# Mutational analysis of a minibinder against a Halobacteriovorax transglycosylase SLT domain protein

The target was the transglycosylase SLT domain-containing protein from Halobacteriovorax.

Target sequence: MRILILLLSLALFTSCSKDSPLSNSLPGSNDKDPGVEPISALAFKVVGDYSGNTWRSEWTQFIFNSLDEQSSGLLENEINLADLSVINCLKFNSLSRNEKKMFWALFMSSISHFESSFNPNERYWERSMRKYSEGLFQLSTSDSNYYSYCNVDSSNILDPEENISCAVSILDIQIEGSSRREPGRLFPTSYFYWSVLTRDTTRVKVQKFFKERVSEHLPFCS

Starting binder sequence: DDEAEALKRLYIILEEMMRDIARAIDDLDDDDDDGDENGARRAAYEAELEILFGALDAVEEERRRQ

Here is the predicted structure of the unmutated complex.
Amino acid sequence: MRILILLLSLALFTSCSKDSPLSNSLPGSNDKDPGVEPISALAFKVVGDYSGNTWRSEWTQFIFNSLDEQSSGLLENEINLADLSVINCLKFNSLSRNEKKMFWALFMSSISHFESSFNPNERYWERSMRKYSEGLFQLSTSDSNYYSYCNVDSSNILDPEENISCAVSILDIQIEGSSRREPGRLFPTSYFYWSVLTRDTTRVKVQKFFKERVSEHLPFCS
Amino acid sequence: DDEAEALKRLYIILEEMMRDIARAIDDLDDDDDDGDENGARRAAYEAELEILFGALDAVEEERRRQ
């Protein structure tokens, strides 16, 4: 009975393609081949009660690579202005492609901090869901069946490169939205994948974590 | 193609609903025991999860045939 109702609801999700044929300009990037510069990608250490856990620059590089390889909607989709205001980056929707990549690296690092404390070996049994949450973004091996560009399995889910690539794909679906979730939400009102973004107690901690680092790492946000 | 993509989207929505219910169960477990009312609510949530697990299994089985 409820399965049939859900199937009917999904039928109403006929693809809402807003992308009519581009009537206009190519993205006018002068560097068609922007090969990632060998520069210091975003990296930082969290001090205090956390045992010196570090977000590593190579993980930021994996985010940049994943965003490019997936032609991710994260670089194209508009983000909710109220969510951007809360984390002090109102300019996101006007940022360049590279500036958006930096934004997503800091945002994803904020998720990973509260999901795994930057520990790529973190595993947690979710009793009600009957599966493990694993690695930097607390993913499950079944995710590879349902998220494009997610190739995790039991042999590689703890590897930061595969875990990050899958997390980028999942975050893209969150931002795309659905009939259940407003598009463009960093902090959706309905739980999607990472409860740290929706649960009141953790959401405000994620927001604070990001805000404390935005002026140093994302100076273009102001 | 279209059918395979629809099955993936259906799985994602079912899992999203299950995560909401799992959170509701966790909230009941964190509440200091209330006996009858929380026990009844928990049992109802667990029954709904069982239905959704069955739906997930059916979607996965159909996806594997594709």

All structures and binding effects described here were computed rather than measured.

## Mutant 1

Against the target, the Ile25Asn/Glu48Ser mutant was predicted to perform worse than the parent sequence, here the starting binder, which was kept. Position 25 on helix 1 only grazed the target before and after, and position 48 on helix 2 made no lasting contact. The binder shifted, but the local contacts did not explain the decline.

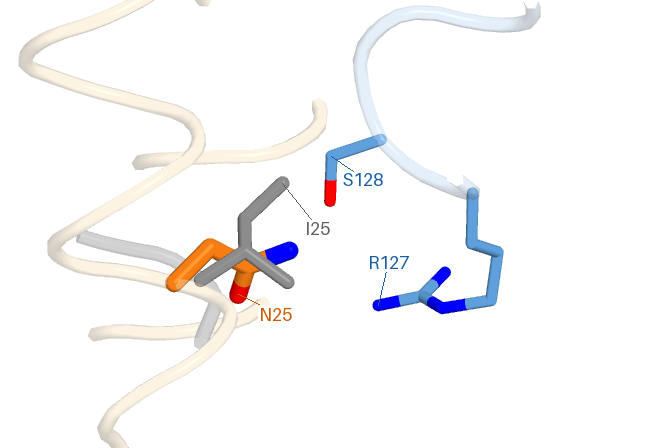
Ile25Asn beside target Arg127 and Ser128, with the old side chain gray, the new one orange and target residues blue. Throughout, dashed lines are the polar contacts of just the one model drawn; the text follows the consensus of the predictions, so the two can differ.

## Mutant 2

According to the structural model, Glu50Lys/Arg63Ala greatly decreased binding and was discarded. On helix 2, Glu50 had formed a salt bridge with target Arg130, while Arg63 had hydrogen-bonded to target Asn145 and rested against target Tyr146. Neither replacement held a contact, consistent with charge repulsion at position 50 and insufficient reach at 63.

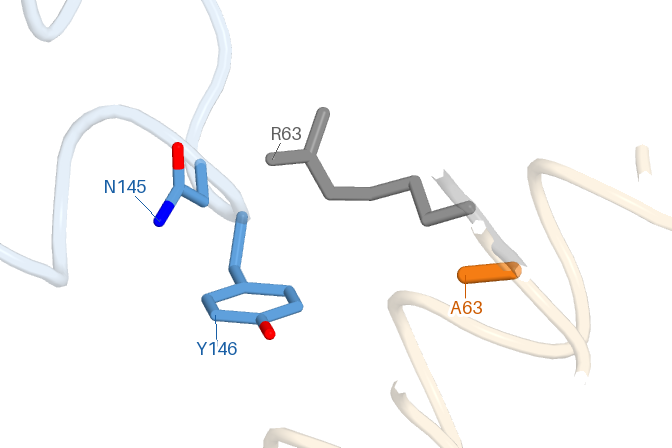
Arg63Ala beside target Asn145 and Tyr146.

## Mutant 3

For Leu10Glu/Tyr11His, the interface was predicted to bind better, and this mutant became the parent sequence. Leu10 on helix 1 had made no stable contact, whereas Glu10 formed a salt bridge with target Arg180 and a hydrogen bond with target Ser9. His11 preserved the ring packing against target Tyr146. Either mutation could have supplied the gain.

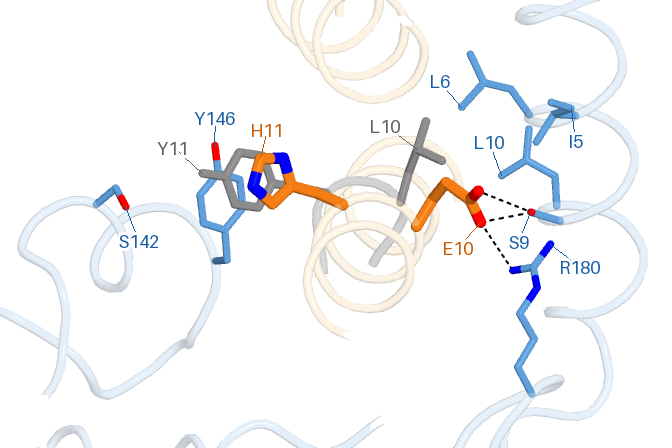
Leu10Glu and Tyr11His with target residues including Ser9, Tyr146 and Arg180.

## Mutant 4

Glu10Tyr/Met18Trp/Arg19Phe/Arg42His seemed to diminish predicted affinity sharply and was dropped. The mutant could not be placed reliably, leaving its contacts unknown. Binder Met18 and Arg19 had both lain against target Met129, where rigid aromatic rings may have fitted poorly.

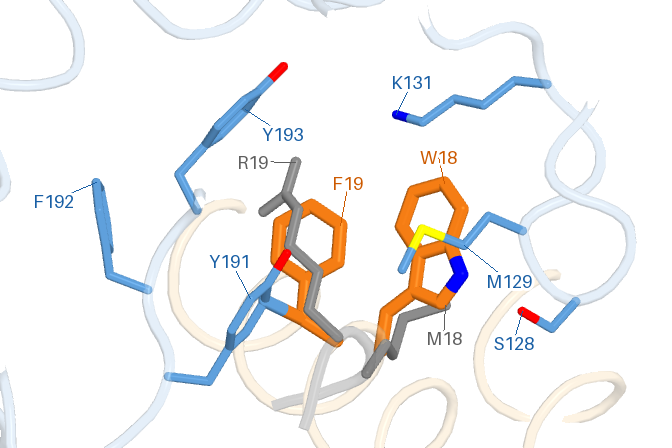
Arg19Phe and Met18Trp with target residues including Met129, Lys131 and Tyr193.

## Mutant 5

Model output for Glu16Leu/Arg23Asp/Asp26Glu/Asp30Glu indicated improved binding, and all four helix 1 mutations entered the parent sequence. Position 16 gave up polar bonds to target Gln174 and Arg181, and the leucine nestled against target Tyr191, Phe192 and Tyr193, an aromatic surface suited to a nonpolar side chain.

Asp23 lost the arginine's salt bridge to target Glu126 but kept a hydrogen bond to target Ser195 and put negative charge beside target Arg199. Glu26 gained a salt bridge to that arginine as position 30 lost one. The individual contributions were not separated.

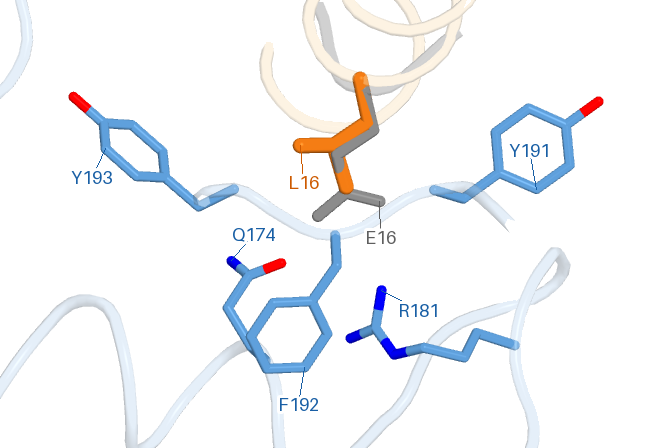
Glu16Leu among target Gln174, Arg181, Tyr191, Phe192 and Tyr193.

## Mutant 6

Relative to the parent sequence, Met18Ala/Asp27Ser/Phe53Glu/Arg63Tyr gave weaker predicted binding and was set aside. Glu53 lacked the phenylalanine's packing against target Met129 and Arg130, although Ala18 still reached that methionine. Ser27 reduced a salt bridge with target Arg199 to a hydrogen bond, and Tyr63 only brushed target Asn145.

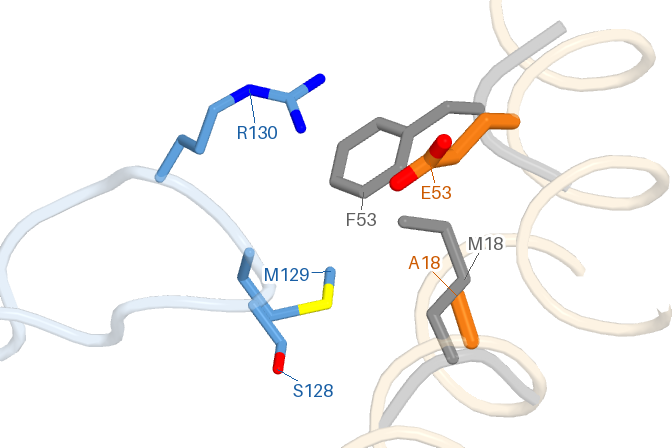
Phe53Glu and Met18Ala beside target Ser128, Met129 and Arg130.

## Mutant 7

Against the target, Asp20Thr/Glu60Ser was predicted to perform far worse than the parent sequence, which was retained. Asp20 had hydrogen-bonded to the backbone of target Tyr191, and Glu60 to target Tyr146. Thr20 made no lasting contact and the short Ser60 scarcely reached its partner, so each helix probably lost a polar anchor.

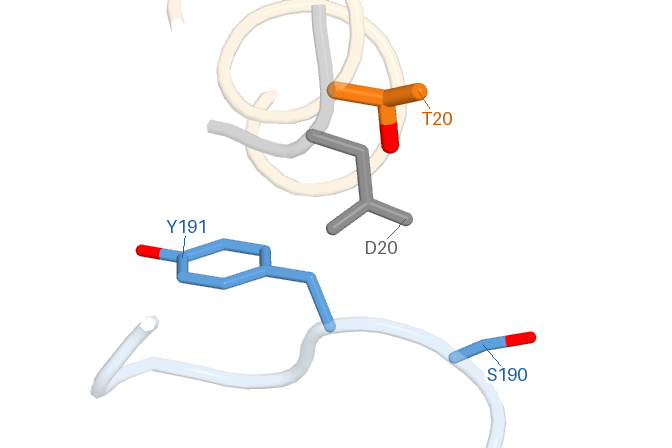
Asp20Thr beside target Ser190 and Tyr191.

## Mutant 8

In the structural model, Ile12Pro/Leu16Glu/Asp23Arg/Phe53Trp greatly decreased binding and was rejected. Pro12 lost contact with target Tyr147 and, lacking a backbone amide hydrogen, may have destabilized helix 1. Glu16 and Arg23 regained their earlier salt bridges, but returned a charge to the aromatic patch and a like charge beside target Arg199. Trp53 preserved packing against target Met129 and Arg130.

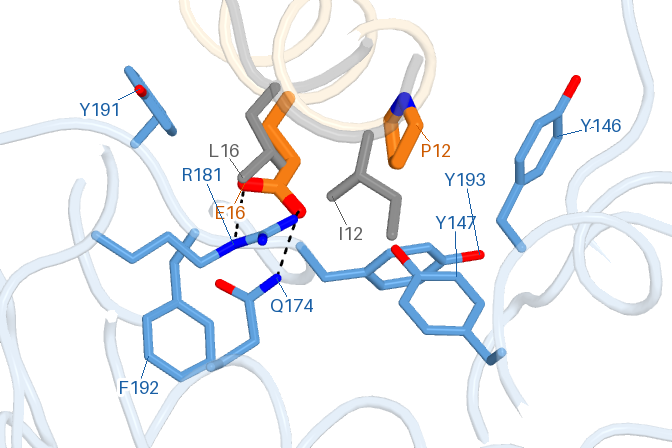
Leu16Glu and Ile12Pro with target residues including Tyr147, Arg181 and Phe192.

## Mutant 9

For His11Tyr/Leu16Glu/Glu26Asp/Glu30Asp, the modelled interface bound worse, and the parent sequence stood. Tyr11 lacked the histidine's hydrogen bond to target Tyr146, and the shorter Asp26 lost the salt bridge to target Arg199. Glu16 paired with target Arg181 but kept only Phe192 of the target's aromatic patch, suggesting that packing mattered more here than an ion pair.

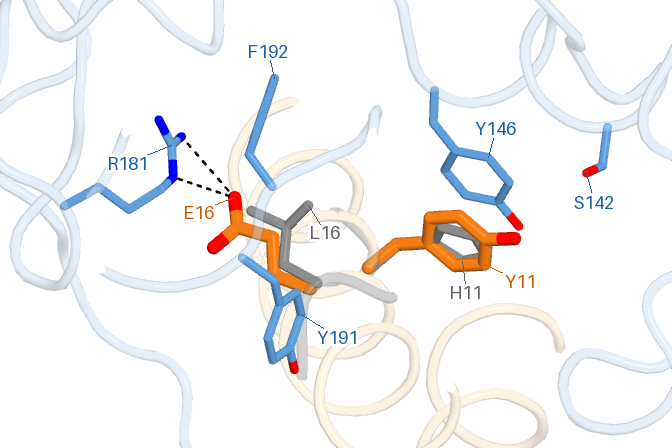
Leu16Glu and His11Tyr near target Tyr146, Arg181 and Phe192, with the old binder overlaid on the new pose.

## Mutant 10

Met18Phe/Ala22Leu appeared to diminish computed affinity severely and was discarded. No dependable binding arrangement emerged. Both original residues had touched target Met129 from adjacent turns of helix 1, so enlarging them together may have crowded that site.

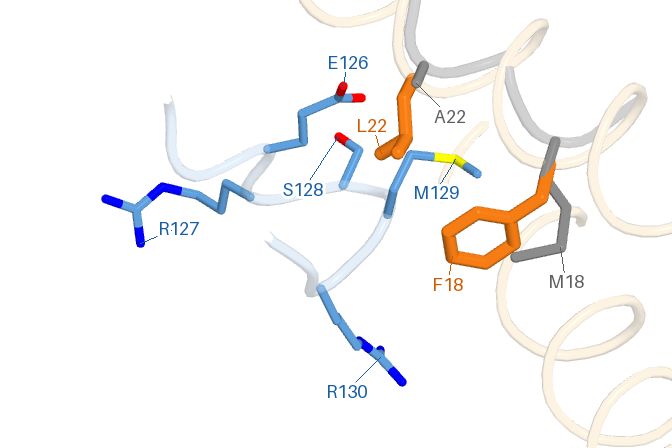
Ala22Leu and Met18Phe near target Glu126 through Arg130, with the mutant overlaid on the earlier design's pose.

## Mutant 11

Model output for Glu15Gln/Met17Thr indicated essentially unaltered binding, and the parent sequence was kept. Gln15 replaced a salt bridge to target Lys131 with a hydrogen bond while removing a like charge near target Asp143, possibly an even trade. Thr17 only skimmed target Arg180 and Tyr191, but in the shifted pose binder Glu30 paired with target Arg199.

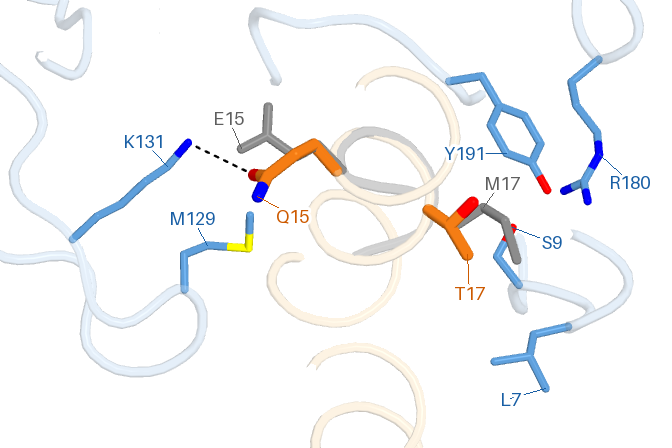
Glu15Gln and Met17Thr near target Lys131, Arg180 and Tyr191, with the old binder overlaid on the new pose.

## Mutant 12

Compared with the parent sequence, Ile13Val/Glu15Arg/Asp20Ala/Ala22Lys was predicted to be much weaker and was dropped. Without a reliable pose, only the old contacts offered clues. Arg15 would have faced the like charge of target Lys131, Ala20 would have lost the hydrogen bond to target Tyr191, and Lys22 would have brought bulk and charge to target Met129.

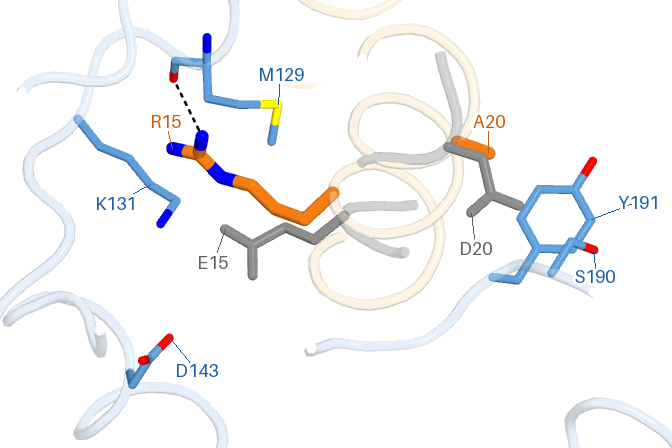
Glu15Arg and Asp20Ala with target residues including Lys131, Asp143 and Tyr191.

## Mutant 13

Against the target, Arg9Ser/Ala22Leu/Glu26Arg/Asp27Asn performed far worse in the model than the parent sequence, which was retained. Ser9 and Asn27 lost salt bridges to target Glu176 and Arg199, respectively. The binder shifted, and Leu22 met target Glu126 and Ser128 instead of Met129, again suggesting limited room. A new salt bridge from Arg26 to target Glu126 evidently did not compensate.

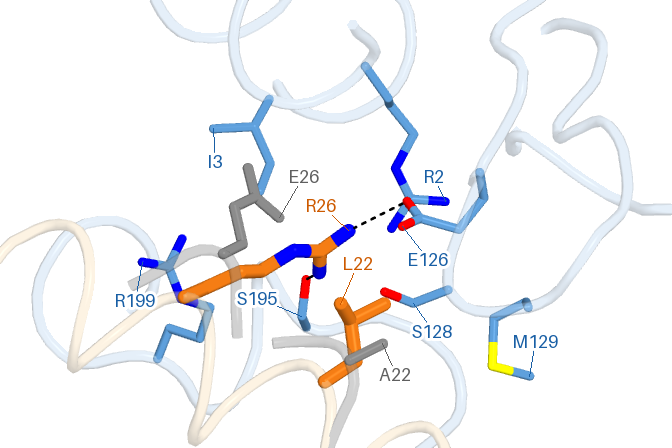
Glu26Arg and Ala22Leu with target residues including Glu126, Met129 and Arg199.

## Mutant 14

According to the structural model, Met17Trp/Asp20Ser decreased binding and was not adopted. Both new side chains lay against target Tyr191, but Ser20 lacked the aspartate's hydrogen bond to its backbone, and Trp17 lost contact with target Arg180. The salt bridge from binder Arg9 to target Glu176 also disappeared.

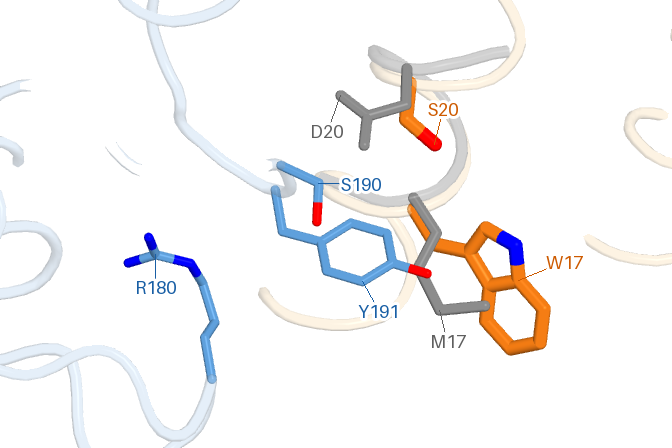
Asp20Ser and Met17Trp beside target Arg180, Ser190 and Tyr191.

## Mutant 15

For Ile13Gln/Leu16Tyr, the interface was predicted to bind worse, and the parent sequence stood. Gln13 settled against target Arg180, while Tyr16 kept the aromatic contacts and added a hydrogen bond to target Tyr147. These gains did not explain the outcome, although burying polar groups may have carried a cost.

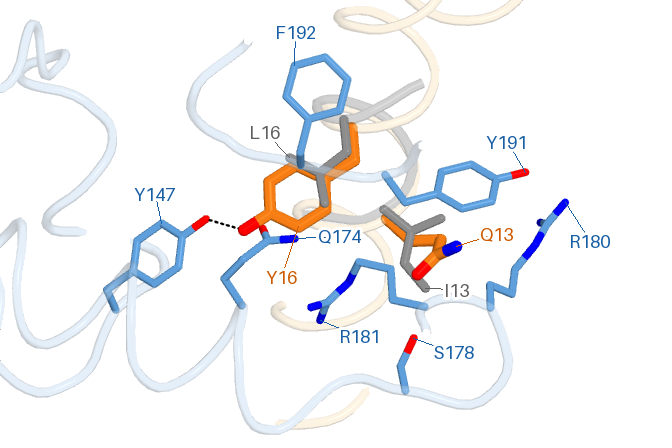
Leu16Tyr and Ile13Gln with target residues including Tyr147, Arg180 and Phe192.

## Mutant 16

His11Tyr/Asp23Asn seemed to leave predicted affinity intact and was not carried forward. Asn23 retained the contacts with target Ser195 and Arg199, suggesting that this position did not require a negative charge. Tyr11 still leaned on target Tyr146, without the hydrogen bond.

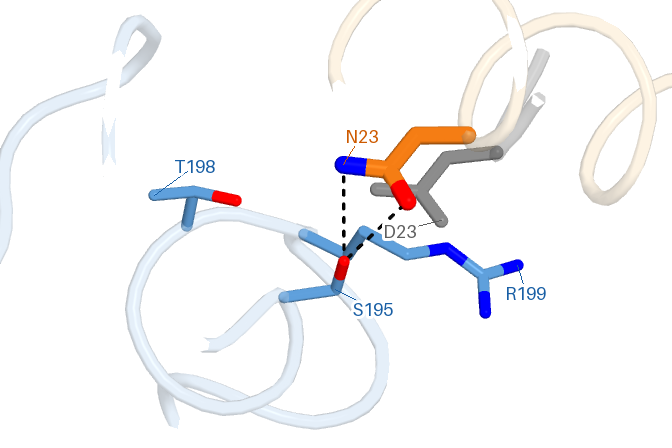
Asp23Asn beside target Ser195, Thr198 and Arg199.

## Mutant 17

Model output for Leu16Phe/Asp27Asn/Glu30Asp/Arg63Leu showed about the same binding, and the parent sequence was kept. Although the binder shifted, Phe16 covered the same aromatic patch as leucine, and Leu63 stayed against target Tyr146. Asp30 gained a salt bridge to target Arg199 as position 27 lost one, plausibly offsetting the loss.

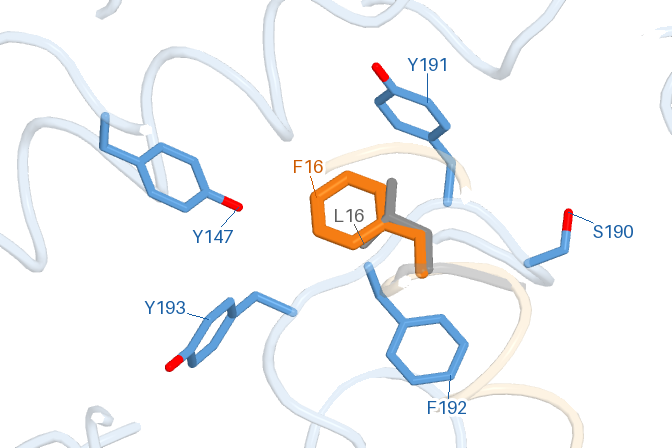
Leu16Phe near target Tyr191, Phe192 and Tyr193, with the old binder overlaid on the new pose.

## Final design and interface preferences

Mutant 5 was the best design overall, with a confidently modelled interface and better predicted binding than the start. It carried Leu10Glu, Tyr11His, Glu16Leu, Arg23Asp, Asp26Glu and Asp30Glu.

Final binder sequence: DDEAEALKREHIILELMMRDIADAIEDLDEDDDDGDENGARRAAYEAELEILFGALDAVEEERRRQ

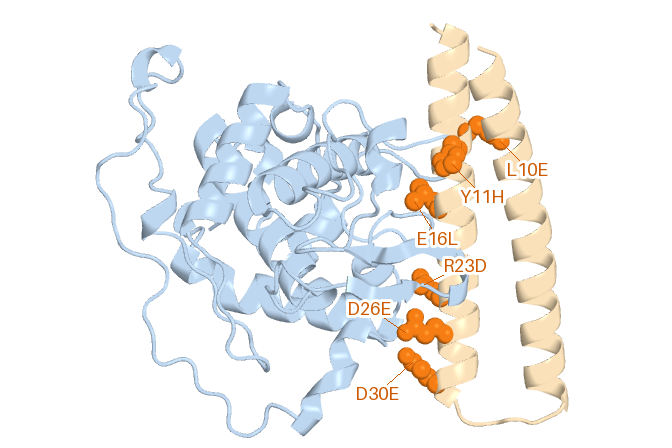
The final complex, with the target pale blue, the binder pale orange and side chains that differ from the start as orange spheres.

Because mutations came in groups, preferences at single positions remained inferences. On helix 1, the predictions favored a nonpolar residue at 16, leucine or possibly phenylalanine, against target Tyr191, Phe192 and Tyr193, with Asp20 bonding to the adjacent target backbone. They also favored aspartate or asparagine at 23 for target Ser195, and acidic residues among 26, 27 and 30 for target Arg199. Binder Arg9 suited target Glu176, while a ring at 11 and Ile12 suited target Tyr146 and Tyr147.

Target Met129 was best served by flexible Met18, small Ala22 and aromatic Phe53. On helix 2, the predictions also favored keeping Glu50 for target Arg130, and Glu60 and a sizeable side chain at 63 for target Tyr146.

The predictions disfavored added bulk at 18 and 22, glutamate or tyrosine at 16, replacement of Asp20, proline within helix 1, and charge reversals at 15, 26 or 50.